The starting design is a 63-residue minibinder against a response regulator transcription factor from Mycobacterium sp.

Target: LYAAAAEDAGAELARTDHPGEAIRHLNSAFDTYLQHEAITDARRVGRELRLLGVQRRIVRRPRPKTGWDSLTNSELKVVSLIAQGDSNRSVATQLHLSLYTVKNHVHNVFSKLGINSRAQLAQLMRGPG

Starting design: SPRARDLRETLEFYERQYRKAARAYAAGIEPELARALMRLHERLMRIVRRRMRENRREEAAAQ

The two are predicted to dock like this:
């Protein structure tokens, strides 16, 4: 991971009394970790930055690995449409995505929700009542 | 920001889907499915609204 290399370089520069360069590399690692939603890693780098006098704050928790709260924003749009009965092709058209991308999103949605079919999604949606 | 715009567009998308399901329910068109879709989109909107609040706090903390 590119962020880990920047983190390693920044840590070494801090150990060898090059704080200005260390901060540059650690900020780069921090930004990259946040971009990829690697919040735990961003917090680790943020603690090191704080020791060098730089405050970086994170106000969100790590996203769960499974369940509705684990879906990305793209996957949330996909689950909305397939729950309504849209075909993968219809989803691709509506969201301006390739069919390849939609199929991957559907796979990830099913995996994260612990199901393997559209019928199981329909069952999951139906609550008491 | 690009993330904030994406979240806002996603919320607007869910609001449209919720209204579509609500109209189907009011019209009696597959009312059990329509009710399930309304519940689904209420959940999805809650998730996105939470992410919007988290993103605003993250952006404020970065200043």
């Amino acid at each position: 991971l590119y962020a880990a290399a920047a983190e390693d370089a920044g840590a070494e520069l801090a150990r060898t009394d090059h704080p200005g360069e260390a901060i540059r590399h650690l900020n780069s690692a921090f930004d990259t970790y946040l971009q990829h939603e690697a919040i735990t890693d961003a917090r680790r780098v943020g603690r090191e930055l704080r020791l060098l006098g730089v405050q970086r704050r994170i106000v969100r928790r790590p996203r769960p690995k499974t369940g509705w709260d684990s879906l990305t924003n793209s996957e949330l749009k996909v689950v909305s449409l397939i729950a309504q009965g849209d075909s993968n092709r219809s989803v691709a058209t509506q969201l301006h995505l390739s069919l390849y991308t939609v199929k991957n999103h559907v796979h990830n949605v099913f995996s994260k929700l612990g199901i393997n079919s559209r019928a199981q999604l329909a069952q999951l949606m139906r609550g008491p009542g | 920001s690009p993330r904030a715009r994406d979240l806002r567009e996603t919320l607007e998308f869910y609001e449209r889907q919720y209204r579509k399901a609500a109209r189907a329910y009011a019209a009696g068109i597959e009312p059990e499915l329509a009710r399930a879709l309304m519940r689904l989109h209420e959940r999805l909107m809650r998730i996105v609204r939470r992410r919007m609040r988290e993103n605003r706090r993250e952006e404020a903390a970065a200043q």

Two binder helices meet the target. The first lies along target Leu76, Lys77 and Leu81. The second sets Leu37, Leu40, Leu44 and Ile47 against a largely nonpolar patch that includes target Trp68, Val79, Ala83 and Met125.

Nothing here is measured: all structures and effects come from a prediction model. Each candidate mutates the working design, the best binder so far, and replaces it only by improving on it.

## Candidate 1

Binder Arg3 sits near the like-charged target Arg60. Binder Arg51, though close to target Arg63, hydrogen-bonds to target Asn73 and the backbone of Asp69 and Leu71. Is R3E+R51W predicted to bind more tightly than the working design?

Result: No, far less tightly. Glu3 finds no steady partner, and Trp51 rests on target Asn73 and Leu76 without those hydrogen bonds. Their loss may matter, but the mutations are not separated.

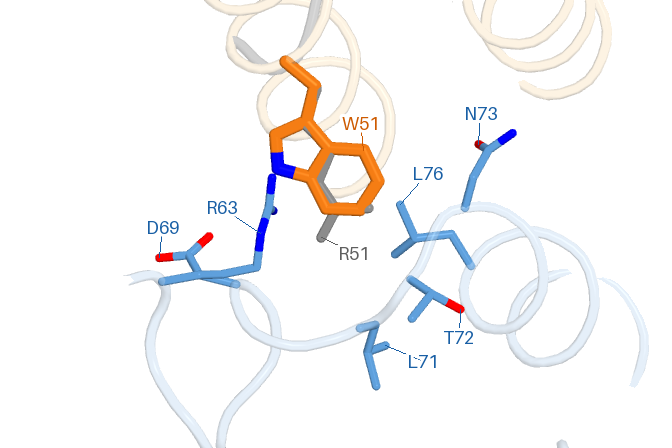
R51W near target Asp69, Leu71 and Asn73, with the old binder overlaid on the new pose (old side chain gray, new orange, target residues blue). Each close-up shows one of several predicted models, with close polar atoms joined by dashes; the description keeps to bonds found in a majority of the models.

## Candidate 2

Binder Leu33 grazes target Ala83, Met125 and Arg126. Is predicted binding better after R3K+L33V, or not?

Result: Not better; about unchanged. Lys3 keeps a positive charge beside target Arg60, and the shorter Val33 gives up contacts that were only marginal.

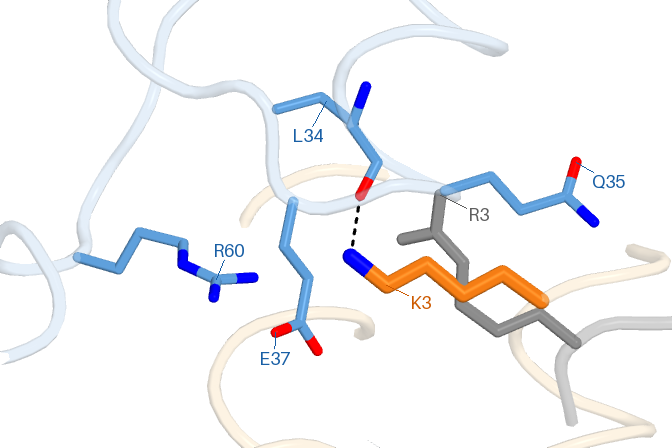
R3K with target Glu37 and Arg60.

## Candidate 3

Binder Ala61 rests on target Arg57. Is A61D predicted to enhance affinity, reduce it, or be neutral?

Result: Neutral. Asp61 only brushes that arginine, forming no salt bridge, perhaps because the helix end is loosely held.

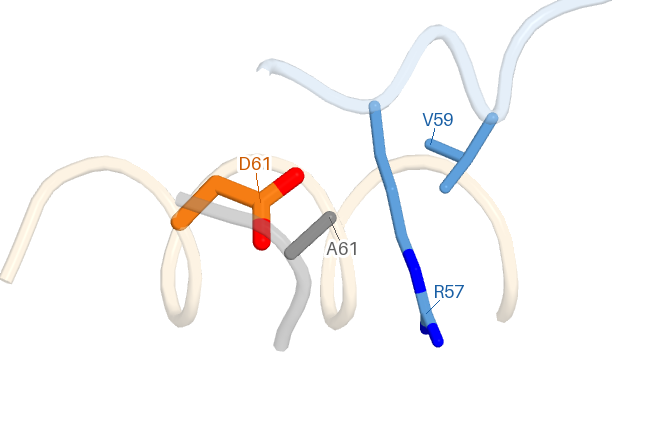
A61D with target Arg57 and Val59.

## Candidate 4

Binder His41 lies against target Ser80 and hydrogen-bonds to it, while binder Glu54 leans on target Arg60. Does H41Q+E54S tighten modelled binding?

Result: No, it loosens it greatly. Gln41 keeps the hydrogen bond but not the packing, and Ser54 has no steady contact. Either loss could contribute.

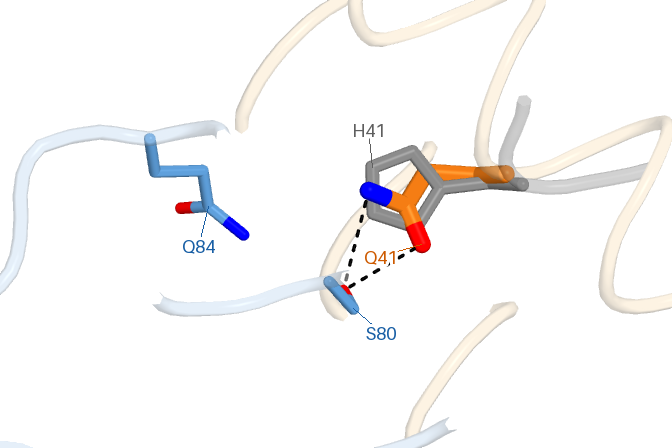
H41Q with target Ser80 and Gln84.

## Candidate 5

Binder Ala36 touches target Met125, and binder Arg39 skims target Pro128. Is computed binding better after A36W+R39V?

Result: No, much worse. Trp36 covers target Met125 and Arg126, but binder Leu37 loses Met125 and Val39 makes no steady contact. Crowding is possible, as is valine's poor fit to a helix.

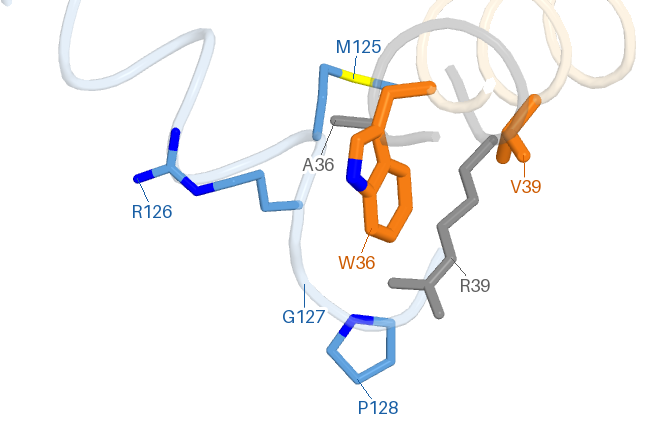
A36W+R39V with target Met125, Arg126 and Pro128.

## Candidate 6

Binder Arg35 has no steady target contact. How would you categorise the predicted effect of R35M?

Result: Affinity-neutral. Met35 also stays clear, which probably explains the tolerance. A new hydrogen bond from binder Arg43 to the target Gly129 backbone brings no evident benefit.

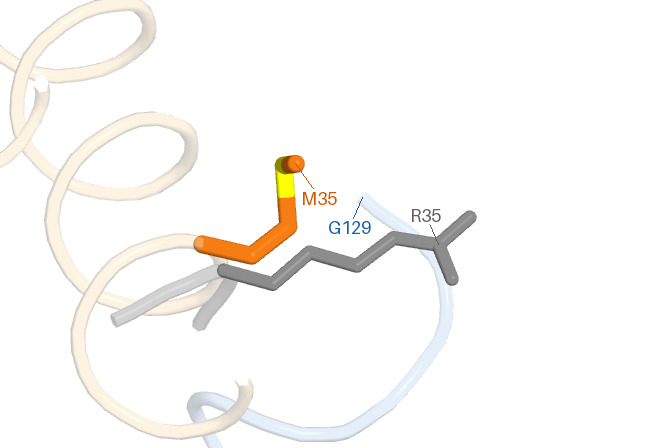
R35M with target Gly129.

## Candidate 7

Binder Asp6 forms a salt bridge with target Lys77. Is the D6E variant expected to bind more tightly?

Result: No, about as tightly. The longer Glu6 drops the bridge and just reaches target Asn73, suggesting that this charge pair contributes little.

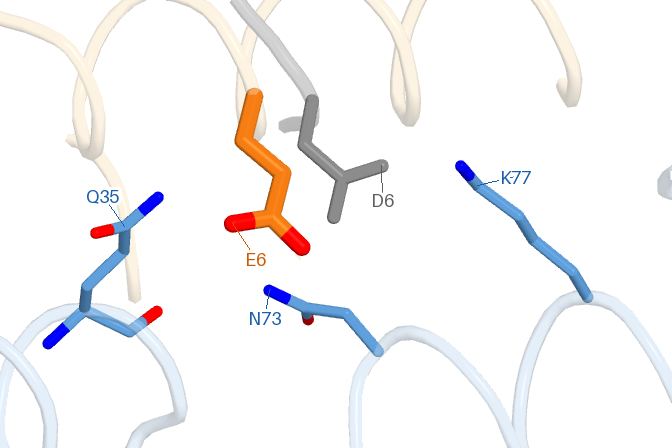
D6E with target Asn73 and Lys77.

## Candidate 8

Binder Glu32 and Arg39 lightly touch target Arg126 and Pro128, respectively. Does E32N+R39K improve predicted binding, or not?

Result: It stays about the same. Asn32 has no steady contact and Lys39 grazes target Gly127, so both seem peripheral.

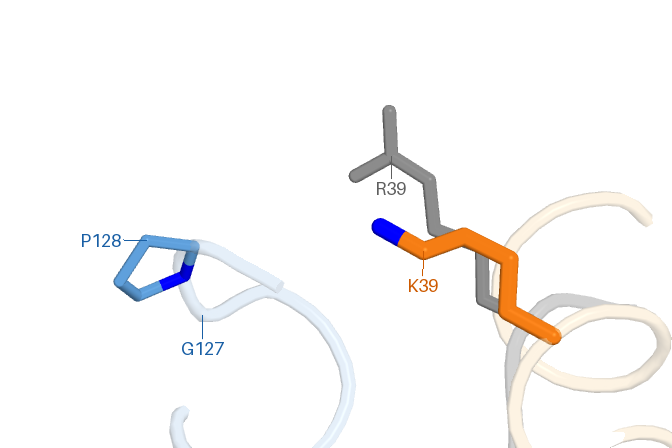
R39K with target Gly127 and Pro128.

## Candidate 9

Binder Arg39 again starts at the edge of target Pro128. Which predicted category fits R39K alone: enhancing, reducing or neutral?

Result: Neutral. Lys39 keeps the charge and brushes target Gly127, Pro128 and Gly129, apparently a like-for-like exchange.

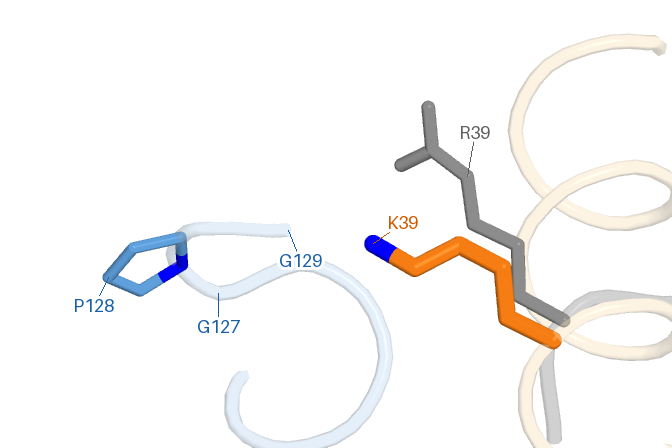
R39K with target Gly127, Pro128 and Gly129.

## Candidate 10

Binder Arg3 places its positive charge near target Arg60. Does R3Q give tighter modelled binding?

Result: No, much the same. Uncharged Gln3 just touches target Gln35, so any repulsion it relieves was probably weak.

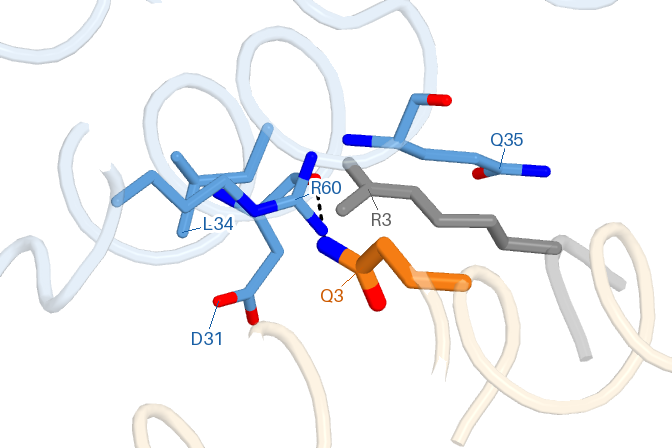
R3Q with target Gln35 and Arg60.

## Candidate 11

Binder Leu40 and Leu44 both press on target Trp68, with the first also touching target Met125 and the second target Val79 and Ser80. Is predicted binding better after L40V+L44Y?

Result: No, far worse. The model cannot place this binder reliably, so its new contacts are unknown. Shrinking one leucine while enlarging the other plausibly spoils a close nonpolar fit.

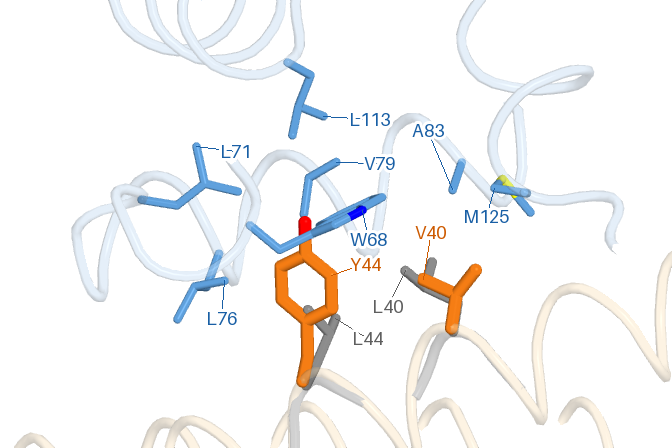
L40V+L44Y overlaid on the earlier design's pose, with target Trp68, Val79 and Met125.

## Candidate 12

Binder Arg3 neighbours target Arg60, while binder Arg35 lacks a steady partner. Categorise R3F+R35L by its computed effect on affinity.

Result: Affinity-neutral. Phe3 settles against target Gln35 and Leu35 stays clear of the target. Added nonpolar surface seems to offer little at these outlying positions.

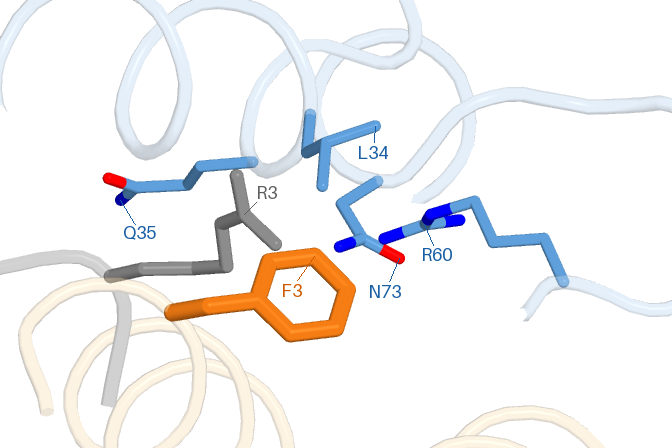
R3F with target Gln35 and Arg60.

## Candidate 13

Binder His41 engages target Ser80, and binder Glu58 forms a salt bridge with target Arg60. Is H41S+E58Y predicted to bind more tightly?

Result: No, less tightly. Ser41 loses its contact, and Tyr58 lies on Arg60 without the charge pairing. Binder Leu44 also shifts from target Val79 and Ser80 to Leu76. Both candidates replacing His41 fare worse, though neither isolates it.

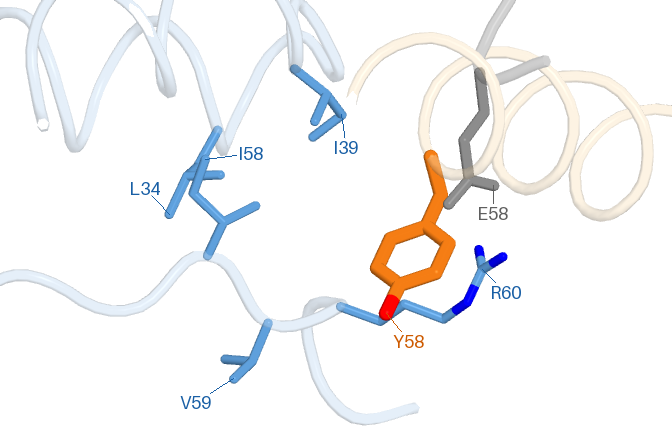
E58Y with target Val59 and Arg60.

## Candidate 14

Binder Arg43 lies against target Trp68. Is modelled binding better after R43M, or not?

Result: Not better; essentially unchanged. Met43 covers the same ring, suggesting that a long side chain suffices without the charge.

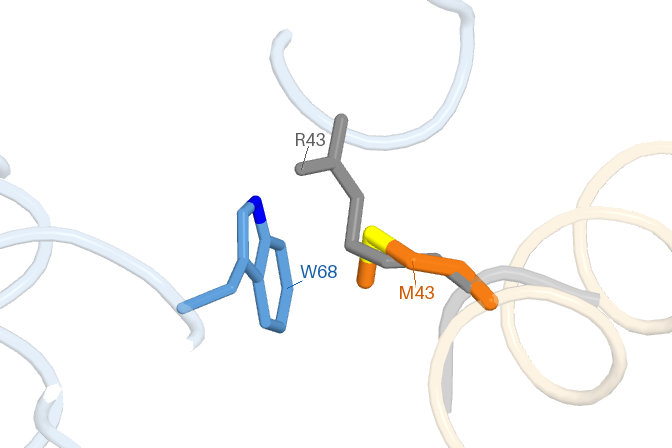
R43M with target Trp68.

## Candidate 15

Binder Phe13 rests on target Leu81. Is F13Y expected to be affinity-enhancing, affinity-reducing or affinity-neutral?

Result: Affinity-enhancing, and F13Y joins the working design. Tyr13 lightly touches target Ser80, Leu81 and Gln84. Binder His41 now packs against Gln84, while binder Gln17 loses its hydrogen bond there. A hydroxyl may suit this partly polar edge, but the contacts do not clearly explain the gain.

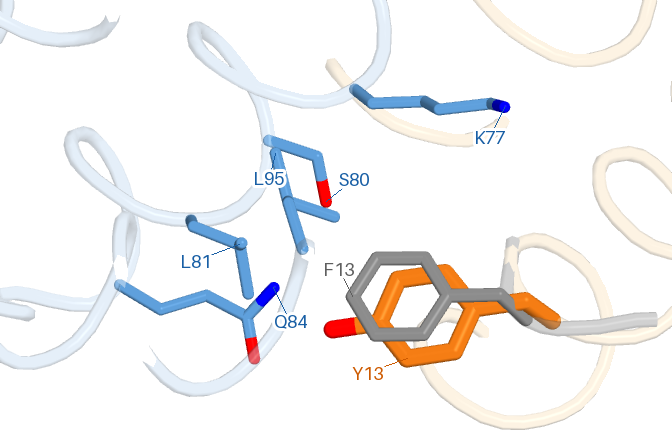
F13Y with target Ser80, Leu81 and Gln84.

## Candidate 16

Binder Ala36 and Leu40 both contact target Met125, and Leu40 also meets target Trp68. Does A36I+L40F tighten predicted binding relative to the F13Y working design?

Result: No, it loosens it greatly. Ile36 adds a contact with target Arg126, and Phe40 adds target Val79, Ser80 and Ala83. However, binder Leu37 loses Ala83 and Met125, so the combined bulk may be displacing it.

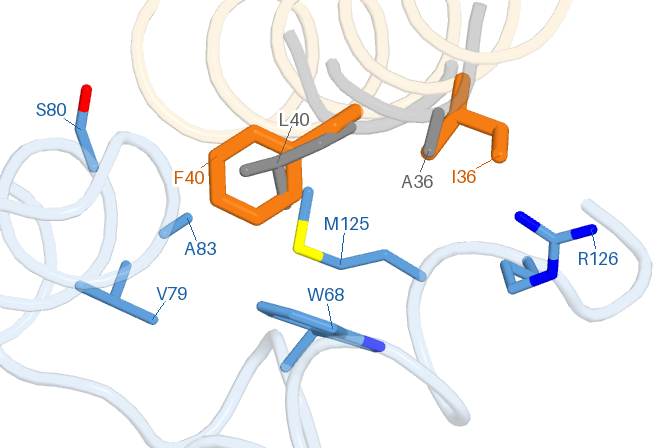
A36I+L40F with target Trp68, Ala83 and Met125.

## Candidate 17

Binder Tyr14 lies on target Leu76 and Ser80 and hydrogen-bonds to the target backbone at Leu76 and Lys77. Binder Leu33 has no steady contact. Is computed binding better after Y14L+L33F, or not?

Result: Better, yes, and both mutations are kept. Leu14 only brushes Leu76 and Ser80, while Phe33 lies against target Gln84. Binder Tyr13 gains target Lys77, as binder Asp6 and Thr10 move from Lys77 to target Asn73. The new ring contact or the resettled first helix could be responsible; neither mutation is tested alone.

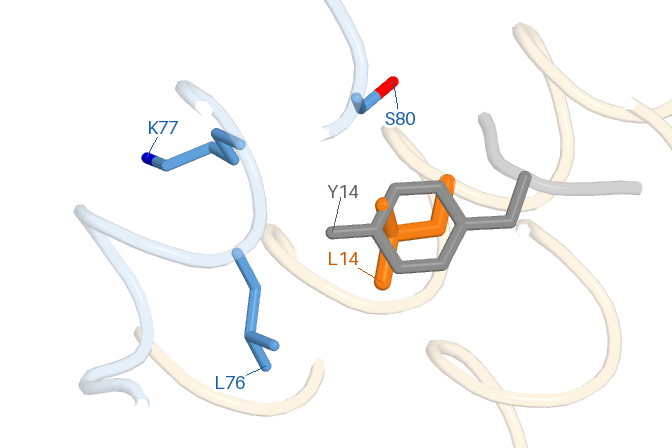
Y14L with target Leu76, Lys77 and Ser80.

## What this target wants

The best design carries F13Y+Y14L+L33F. It is predicted to bind far better than the start, with a confidently modelled interface.

Final design: SPRARDLRETLEYLERQYRKAARAYAAGIEPEFARALMRLHERLMRIVRRRMRENRREEAAAQ

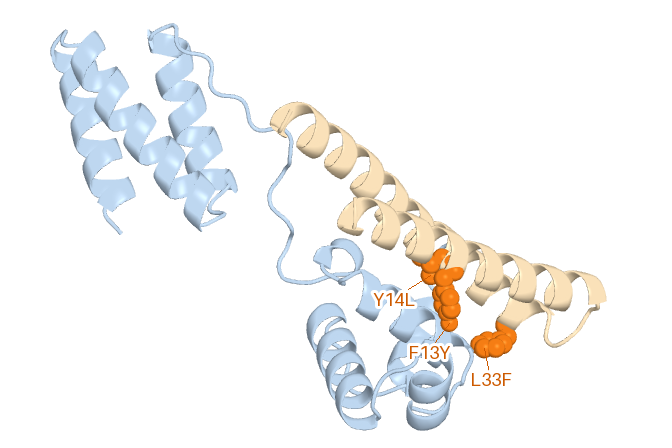
The final complex, with the target pale blue, the binder pale orange and side chains that differ from the start as orange spheres.

The predictions favor keeping binder Leu37, Leu40, Leu44 and Ile47 as a medium-sized aliphatic core over the target patch around Trp68, Val79, Ala83 and Met125. Around it, they favor retaining His41 on target Ser80, Arg51 bonded to target Asn73 and the neighbouring backbone, and glutamates at 54 and 58, although these were changed only in paired mutations.

The predicted gains come from tyrosine at binder position 13, which ends up against target Lys77, Leu81 and Leu95, and from Leu14 together with Phe33, the latter on target Gln84.

Single mutations at binder positions 3, 6, 35, 39, 43 and 61 make little predicted difference. The changes to avoid appear to be extra bulk at 36 and resizing 40 or 44, all again seen only in pairs. Touching more of this target does not by itself improve predicted binding.